Designing a small helical binder for a penicillinase repressor

The binder covers a largely helical face of the penicillinase repressor from Bombilactobacillus, where aromatic and other nonpolar side chains lie between charged edges. Structures and changes in binding are all predictions, with no measurement behind them.

Target: MKRLTRRETDIMHVLWNATEALSARDIAQANPEISQNTIQSLIKKLLDENFIKVDGFKSTGTIYTRKFVPNISEQEYFFTTVSKKSFQKYLTAFITDNNNARELQDLKTKVNKRLKELQ

Starting binder, 73 residues: SPIEDLISIARILLAVFEIAVRAAGDDPEEAREALNIKRFAEAFIDEILRENPDLTDEQREELERWKRILRSN

This is the structural model for those sequences.
């Protein structure tokens, strides 16, 4: 998955925190430092790369304005930025150096539950 | 419970980040990896807070405290 630029992340952050689908105007109002032309260009890029999707329309007479929602959650996006190799290394260290038996047992239970599901 | 499982995962993500920071030292590439883990942990906690209005005051305060720890590094 492509890495978001700073401005793209600012737009996604607004959408991830919204309680409803937002129009381009709503997104621009939340990011007043970014020009409307730049907002439209960034929205087009986010659509083309499937970070957002159209979810509804706002009608003001004869004009229909698209509304957008995230196509990927904030945690899902940031998980893609984490090196799997690095994460596995540090998770292994966390387990190996962990003296909390209850925490280790809890992890074991979750793993065993998933293994049972795969049978 | 599903909420308790999410909180448990958040605590593990914080611990993993703290290990990554210590392991990075002055290495710019390792520091970038630690930063990526930080952002993931922050996003994970923010989603718990956003998606679960039924959190107890204690649960919410603990998650907010963990966010402060993430930002202090």

Each variant makes replacements in the parent, the best binder so far, and is compared with it.

Problem. What do I12T, A23F, N36P and I37A do together?

Solution. They are predicted to weaken binding greatly, leaving no reliable bound structure. The parent's I12, A23 and I37 rest against target F94, Y90 and V82, and N36 hydrogen-bonds to the backbone of target T81. Lost packing, crowding or proline's disruption of the second helix could each be responsible.

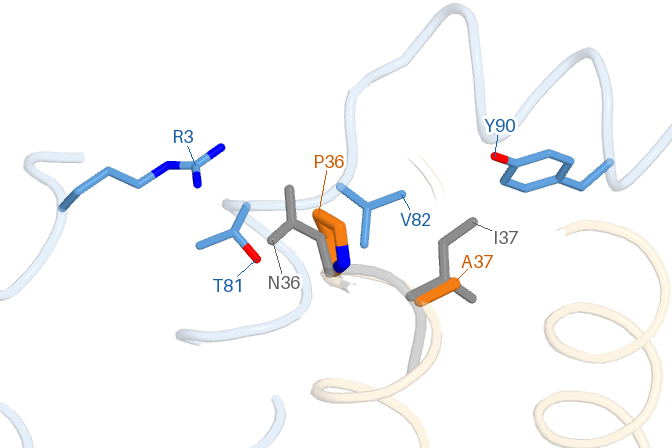
N36P and I37A with target R3, T81, V82 and Y90; old side chains are gray, new ones orange and target residues blue. Only one of the repeated predictions is pictured each time, with dashes for its possible hydrogen bonds; the text goes by what most predictions agree on, which may be fewer bonds.

Problem. How do R11M, E30W, I37L and E47L fare?

Solution. A large loss of binding is predicted, and placement becomes uncertain. The uncharged newcomers cannot make the salt bridges from R11 to target E103 and from E30 to target K89, which may contribute.

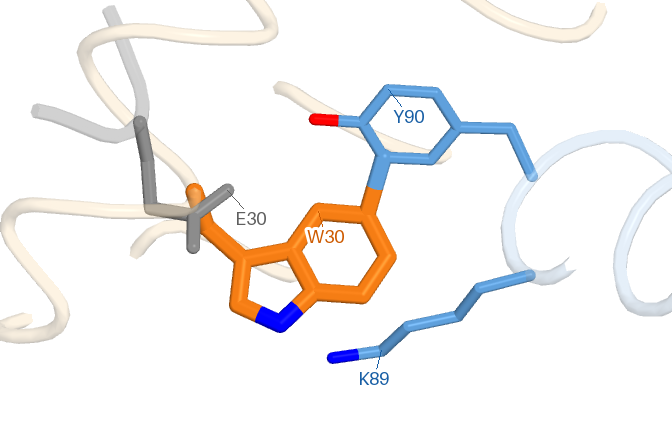
E30W with target K89 and Y90.

Problem. What about R11G, E30R and E47K?

Solution. This variant is predicted to weaken binding. G11 has no side chain to reach target E103, R30 gives up the pairing with target K89, and K47 only grazes target W16 and N17. The same salt bridges disappear as before, suggesting that they help.

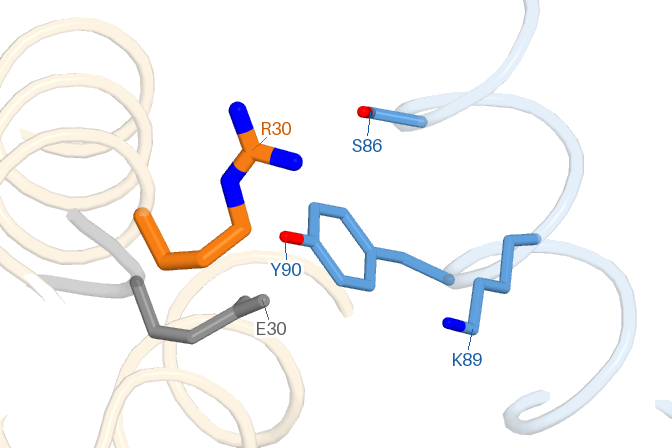
E30R with target S86, K89 and Y90.

Problem. What follows from R11Y and F40M?

Solution. Weaker binding is predicted. Y11 hydrogen-bonds to target E103 but lacks arginine's complementary charge. M40 keeps the phenylalanine's contacts with target F78, F79 and V82 while exchanging Q75 for F87. Either replacement could carry the cost.

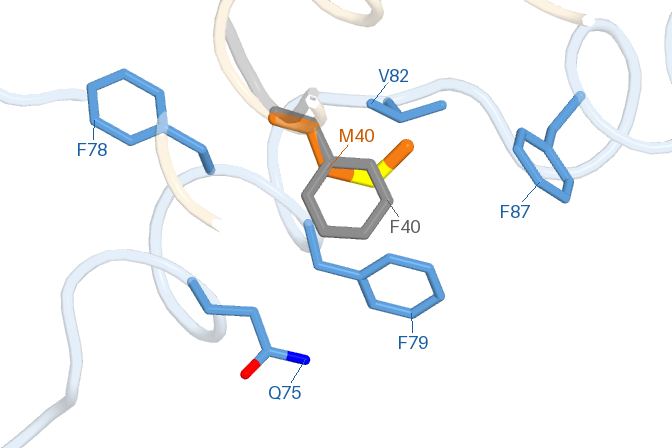
F40M with target Q75, F78, F79, V82 and F87.

Problem. How does the binder respond to A20V and E33H?

Solution. Predicted binding weakens sharply, with no convincing arrangement of the complex. A20 lies against target Y90, where branched valine may not fit, and histidine may not reproduce the hydrogen bond from E33 to the backbone of target S83.

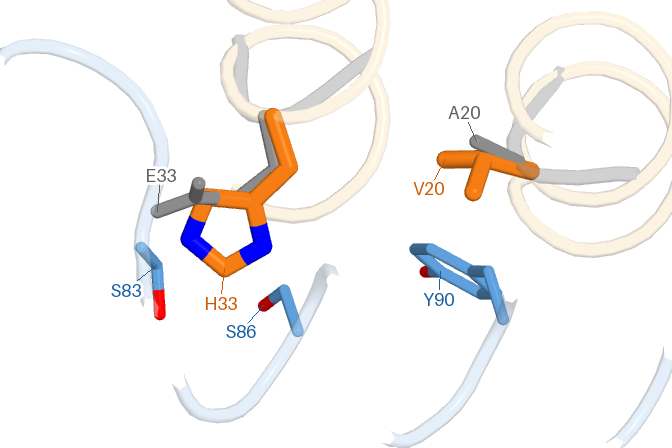
E33H and A20V, overlaid on the parent's pose, with target S83, S86 and Y90.

Problem. What comes of N36D and F44V?

Solution. The pair is predicted to strengthen binding and becomes the parent. D36 trades a hydrogen bond to the backbone of target T81 for a salt bridge with target R3, still resting on T81 and V82. V44 merely brushes target Q75, which phenylalanine packed against. Either the new charge or the smaller side chain could help.

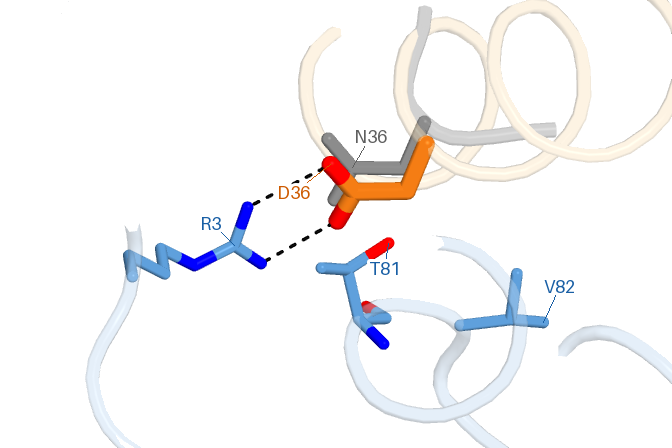
N36D with target R3, T81 and V82.

Problem. What do V16M, V44A and E58D bring?

Solution. Predicted binding is essentially unchanged, so the parent stays. M16 meets target F87, Y90 and L91 as valine did, A44 settles against target Q75, and position 58 remains outside the interface. Binder E33 gains a salt bridge to target K89, but binder L13 and A23 lose packing, perhaps offsetting it.

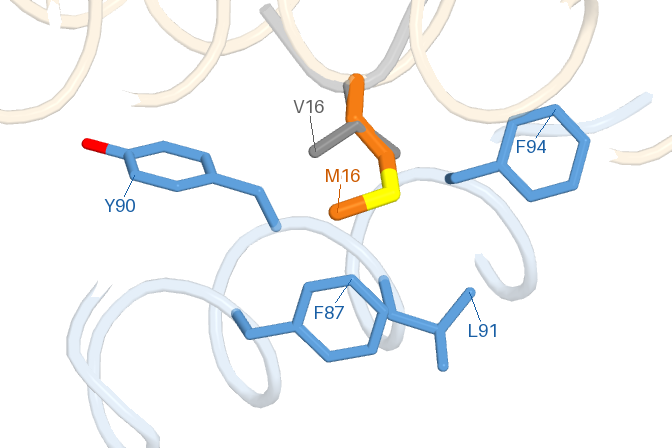
V16M with target F87, Y90, L91 and F94.

Problem. What happens with A15L, I19F and E33L?

Solution. They are predicted to weaken binding severely, and no dependable complex emerges. A15 and I19 already touch target F94, so larger side chains may crowd it. Leucine also cannot keep the hydrogen bond from E33 to target S86.

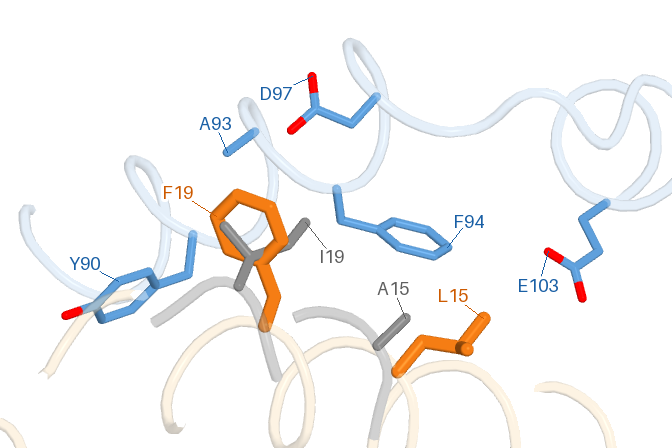
I19F and A15L with target Y90, A93, F94, D97 and E103.

Problem. How do L6N, V16M, F40L and V44A compare?

Solution. Stronger binding is predicted, and this is the new parent. L40 keeps the phenylalanine's contacts with target Q75, F78, F79 and V82, while N6 has no lasting partner. M16 and A44 behave as before, and binder E33 again pairs with target K89. Since V16M and V44A gave no gain alongside E58D, leucine's fit may matter, though the contacts do not explain the difference.

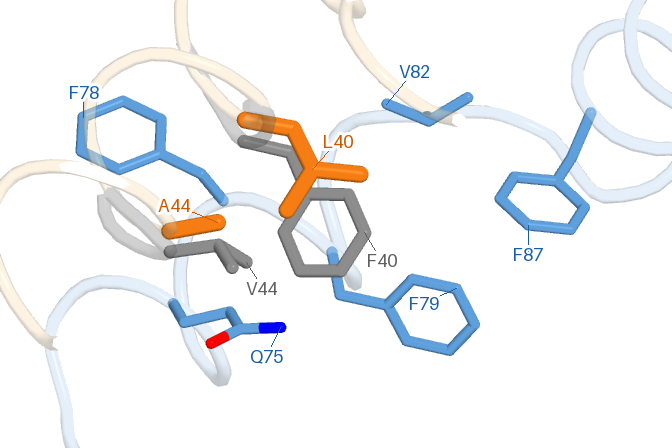
F40L and V44A with target Q75, F78, F79, V82 and F87.

Problem. What is the effect of P2V, I12V and R39Q?

Solution. Binding is predicted to weaken substantially. Position 2 stays clear of the target, and the shorter V12 loses target F94. Q39 leaves target F78 to hydrogen-bond with target T9 and the backbone of L4, suggesting a displaced binder.

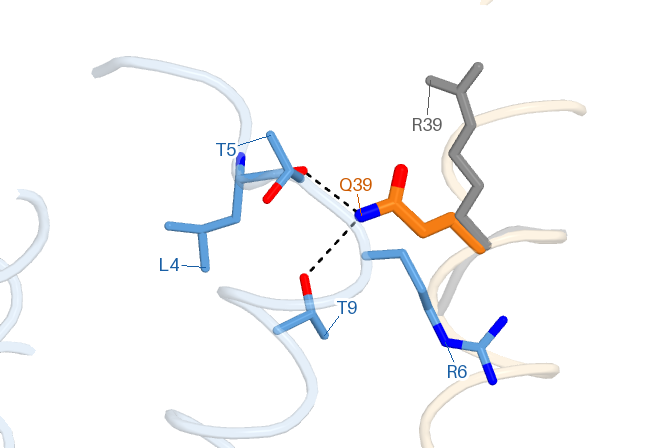
R39Q, with the parent overlaid on the new pose, beside target L4, T5, R6 and T9.

Problem. Where do A20H, D36E, R39T and E47W lead?

Solution. The prediction is far weaker binding, without a trustworthy placement. Histidine may crowd target Y90, glutamate lengthens the side chain paired with target R3, threonine may lose target F78, and tryptophan replaces a hydrogen-bond partner of the target Q75 backbone. These effects cannot be separated.

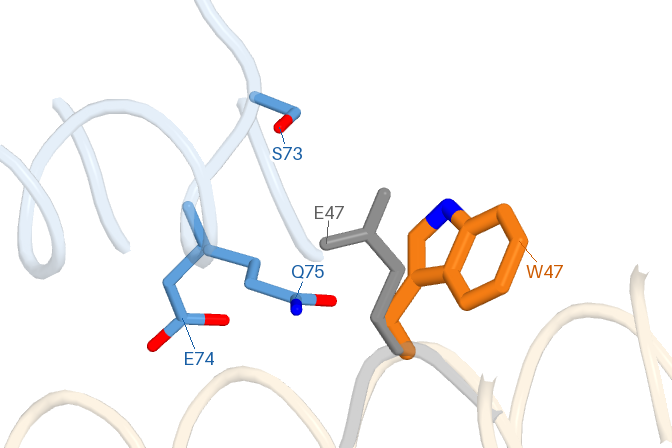
E47W, overlaid on the parent's pose, with target S73, E74 and Q75.

Problem. What about I12V, I19V and N73Q?

Solution. These are predicted to weaken binding greatly. Both shortened side chains lose target F94, although V19 retains target Y90 and A93. Position 73, in a binder loop, makes no lasting contact. Covering F94 appears important.

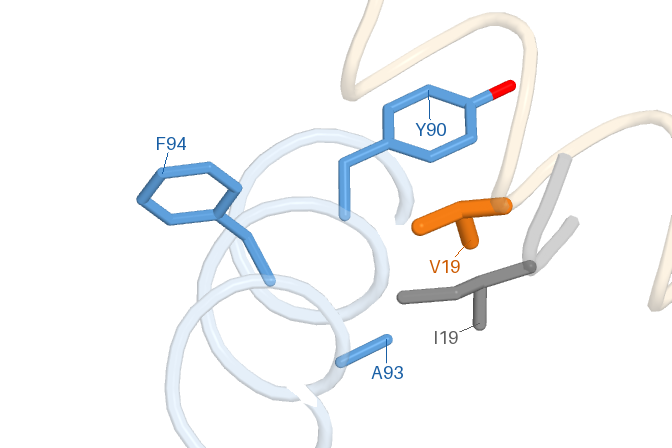
I19V with target Y90, A93 and F94.

Problem. How do I12V and R39Q fare by themselves?

Solution. Predicted binding falls steeply, and the binder's position is uncertain. In the parent, I12 touches target F94 and R39 touches target F78. Every variant with I12V has suffered heavily, which casts suspicion on it, though it is never tested alone.

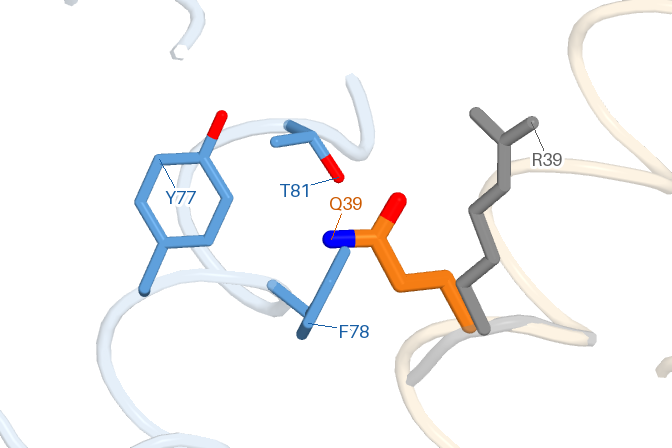
R39Q, overlaid on the parent's pose, with target Y77, F78 and T81.

Problem. What results from D5Y, E33R and A43V?

Solution. The set is predicted to weaken binding markedly, and the binder shifts. Y5 abandons the salt bridge with target K110 for target E76, R33 loses the one with target K89, and V43 leaves target E74 and F78. Binder M16 and I19 also lose nonpolar contacts, so the charge pairs may help position the core.

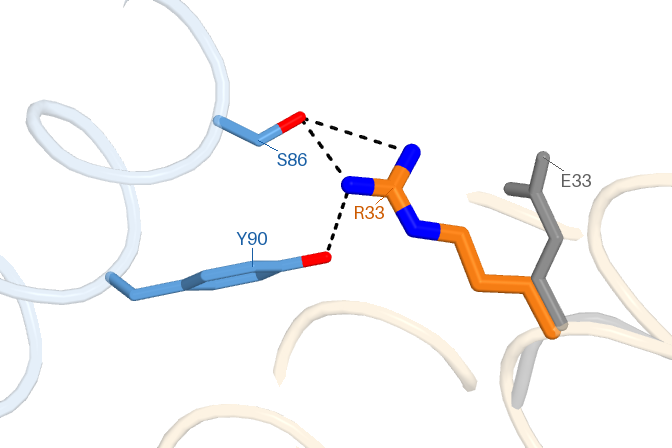
E33R, with the parent overlaid on the new pose, beside target S86 and Y90.

Problem. What do R39Q, D46N and I48T do?

Solution. They are predicted to strengthen binding and are carried forward. Q39 keeps target F78 without placing a positive charge near target R3. N46 hydrogen-bonds to target E74, where aspartate brought a like charge, and T48 has no steady partner. Relief of repulsion is a plausible cause, and R39Q's presence here further implicates I12V in the earlier losses.

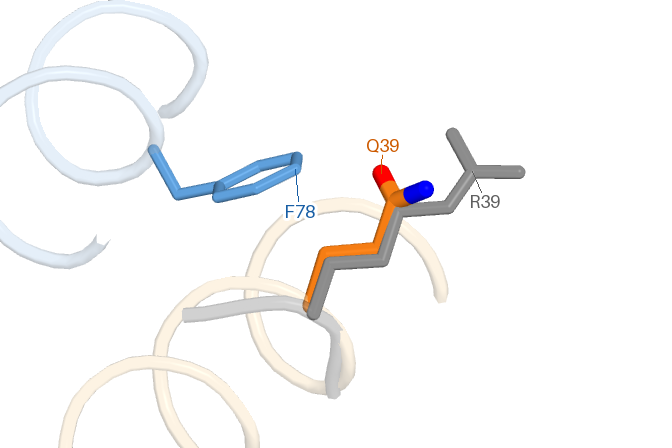
R39Q with target F78.

Problem. What changes with L13I and D36N?

Solution. Predicted binding stays about level, and the parent is kept. I13 grazes target Q75 instead of F87. N36 gives up target R3 but regains the hydrogen bond to the backbone of target T81, so that salt bridge appears replaceable.

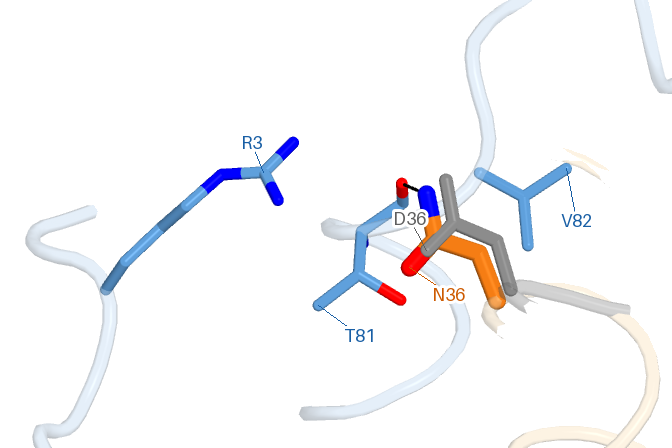
D36N with target R3, T81 and V82.

The best design carries L6N, V16M, N36D, R39Q, F40L, F44A, D46N and I48T. Its interface is confidently modelled, and it is predicted to bind far more strongly than the start.

Final binder: SPIEDNISIARILLAMFEIAVRAAGDDPEEAREALDIKQLAEAAINETLRENPDLTDEQREELERWKRILRSN

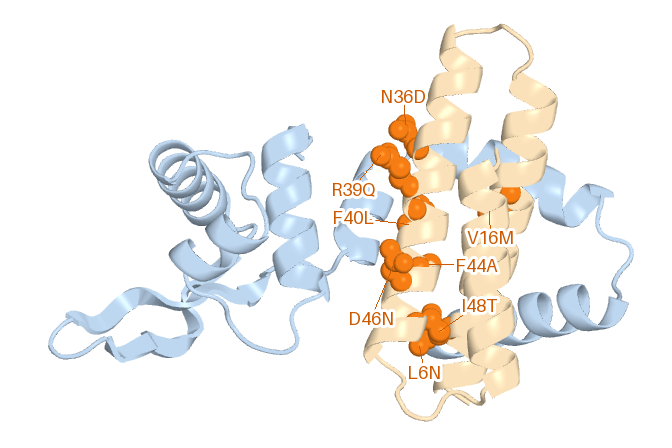
The final complex, with the target pale blue, the binder pale orange and side chains differing from the start as orange spheres.

What does this target want? The predictions favor a closely fitted nonpolar core. Binder I12 and I19 cover target F94, with small alanines at 15 and 20 against target F94 and Y90. Methionine or valine at 16 meets target F87, Y90 and L91. On the second helix, I37, L40 and A43 cover the patch around target F78, F79 and V82, with a small residue at 44 beside target Q75.

Around this core, they favor complementary polar groups: binder D5, R11, E33 and R50 opposite target K110, E103, K89 and E74, respectively. Aspartate or asparagine suits position 36, and neutral amides at 39 and 46 avoid repulsion from target R3 and E74. They disfavor shortening I12 or I19, enlarging the buried alanines, putting proline in the second helix, and removing or reversing the paired charges at 5, 11 and 33, although each warning rests on replacements made in combination.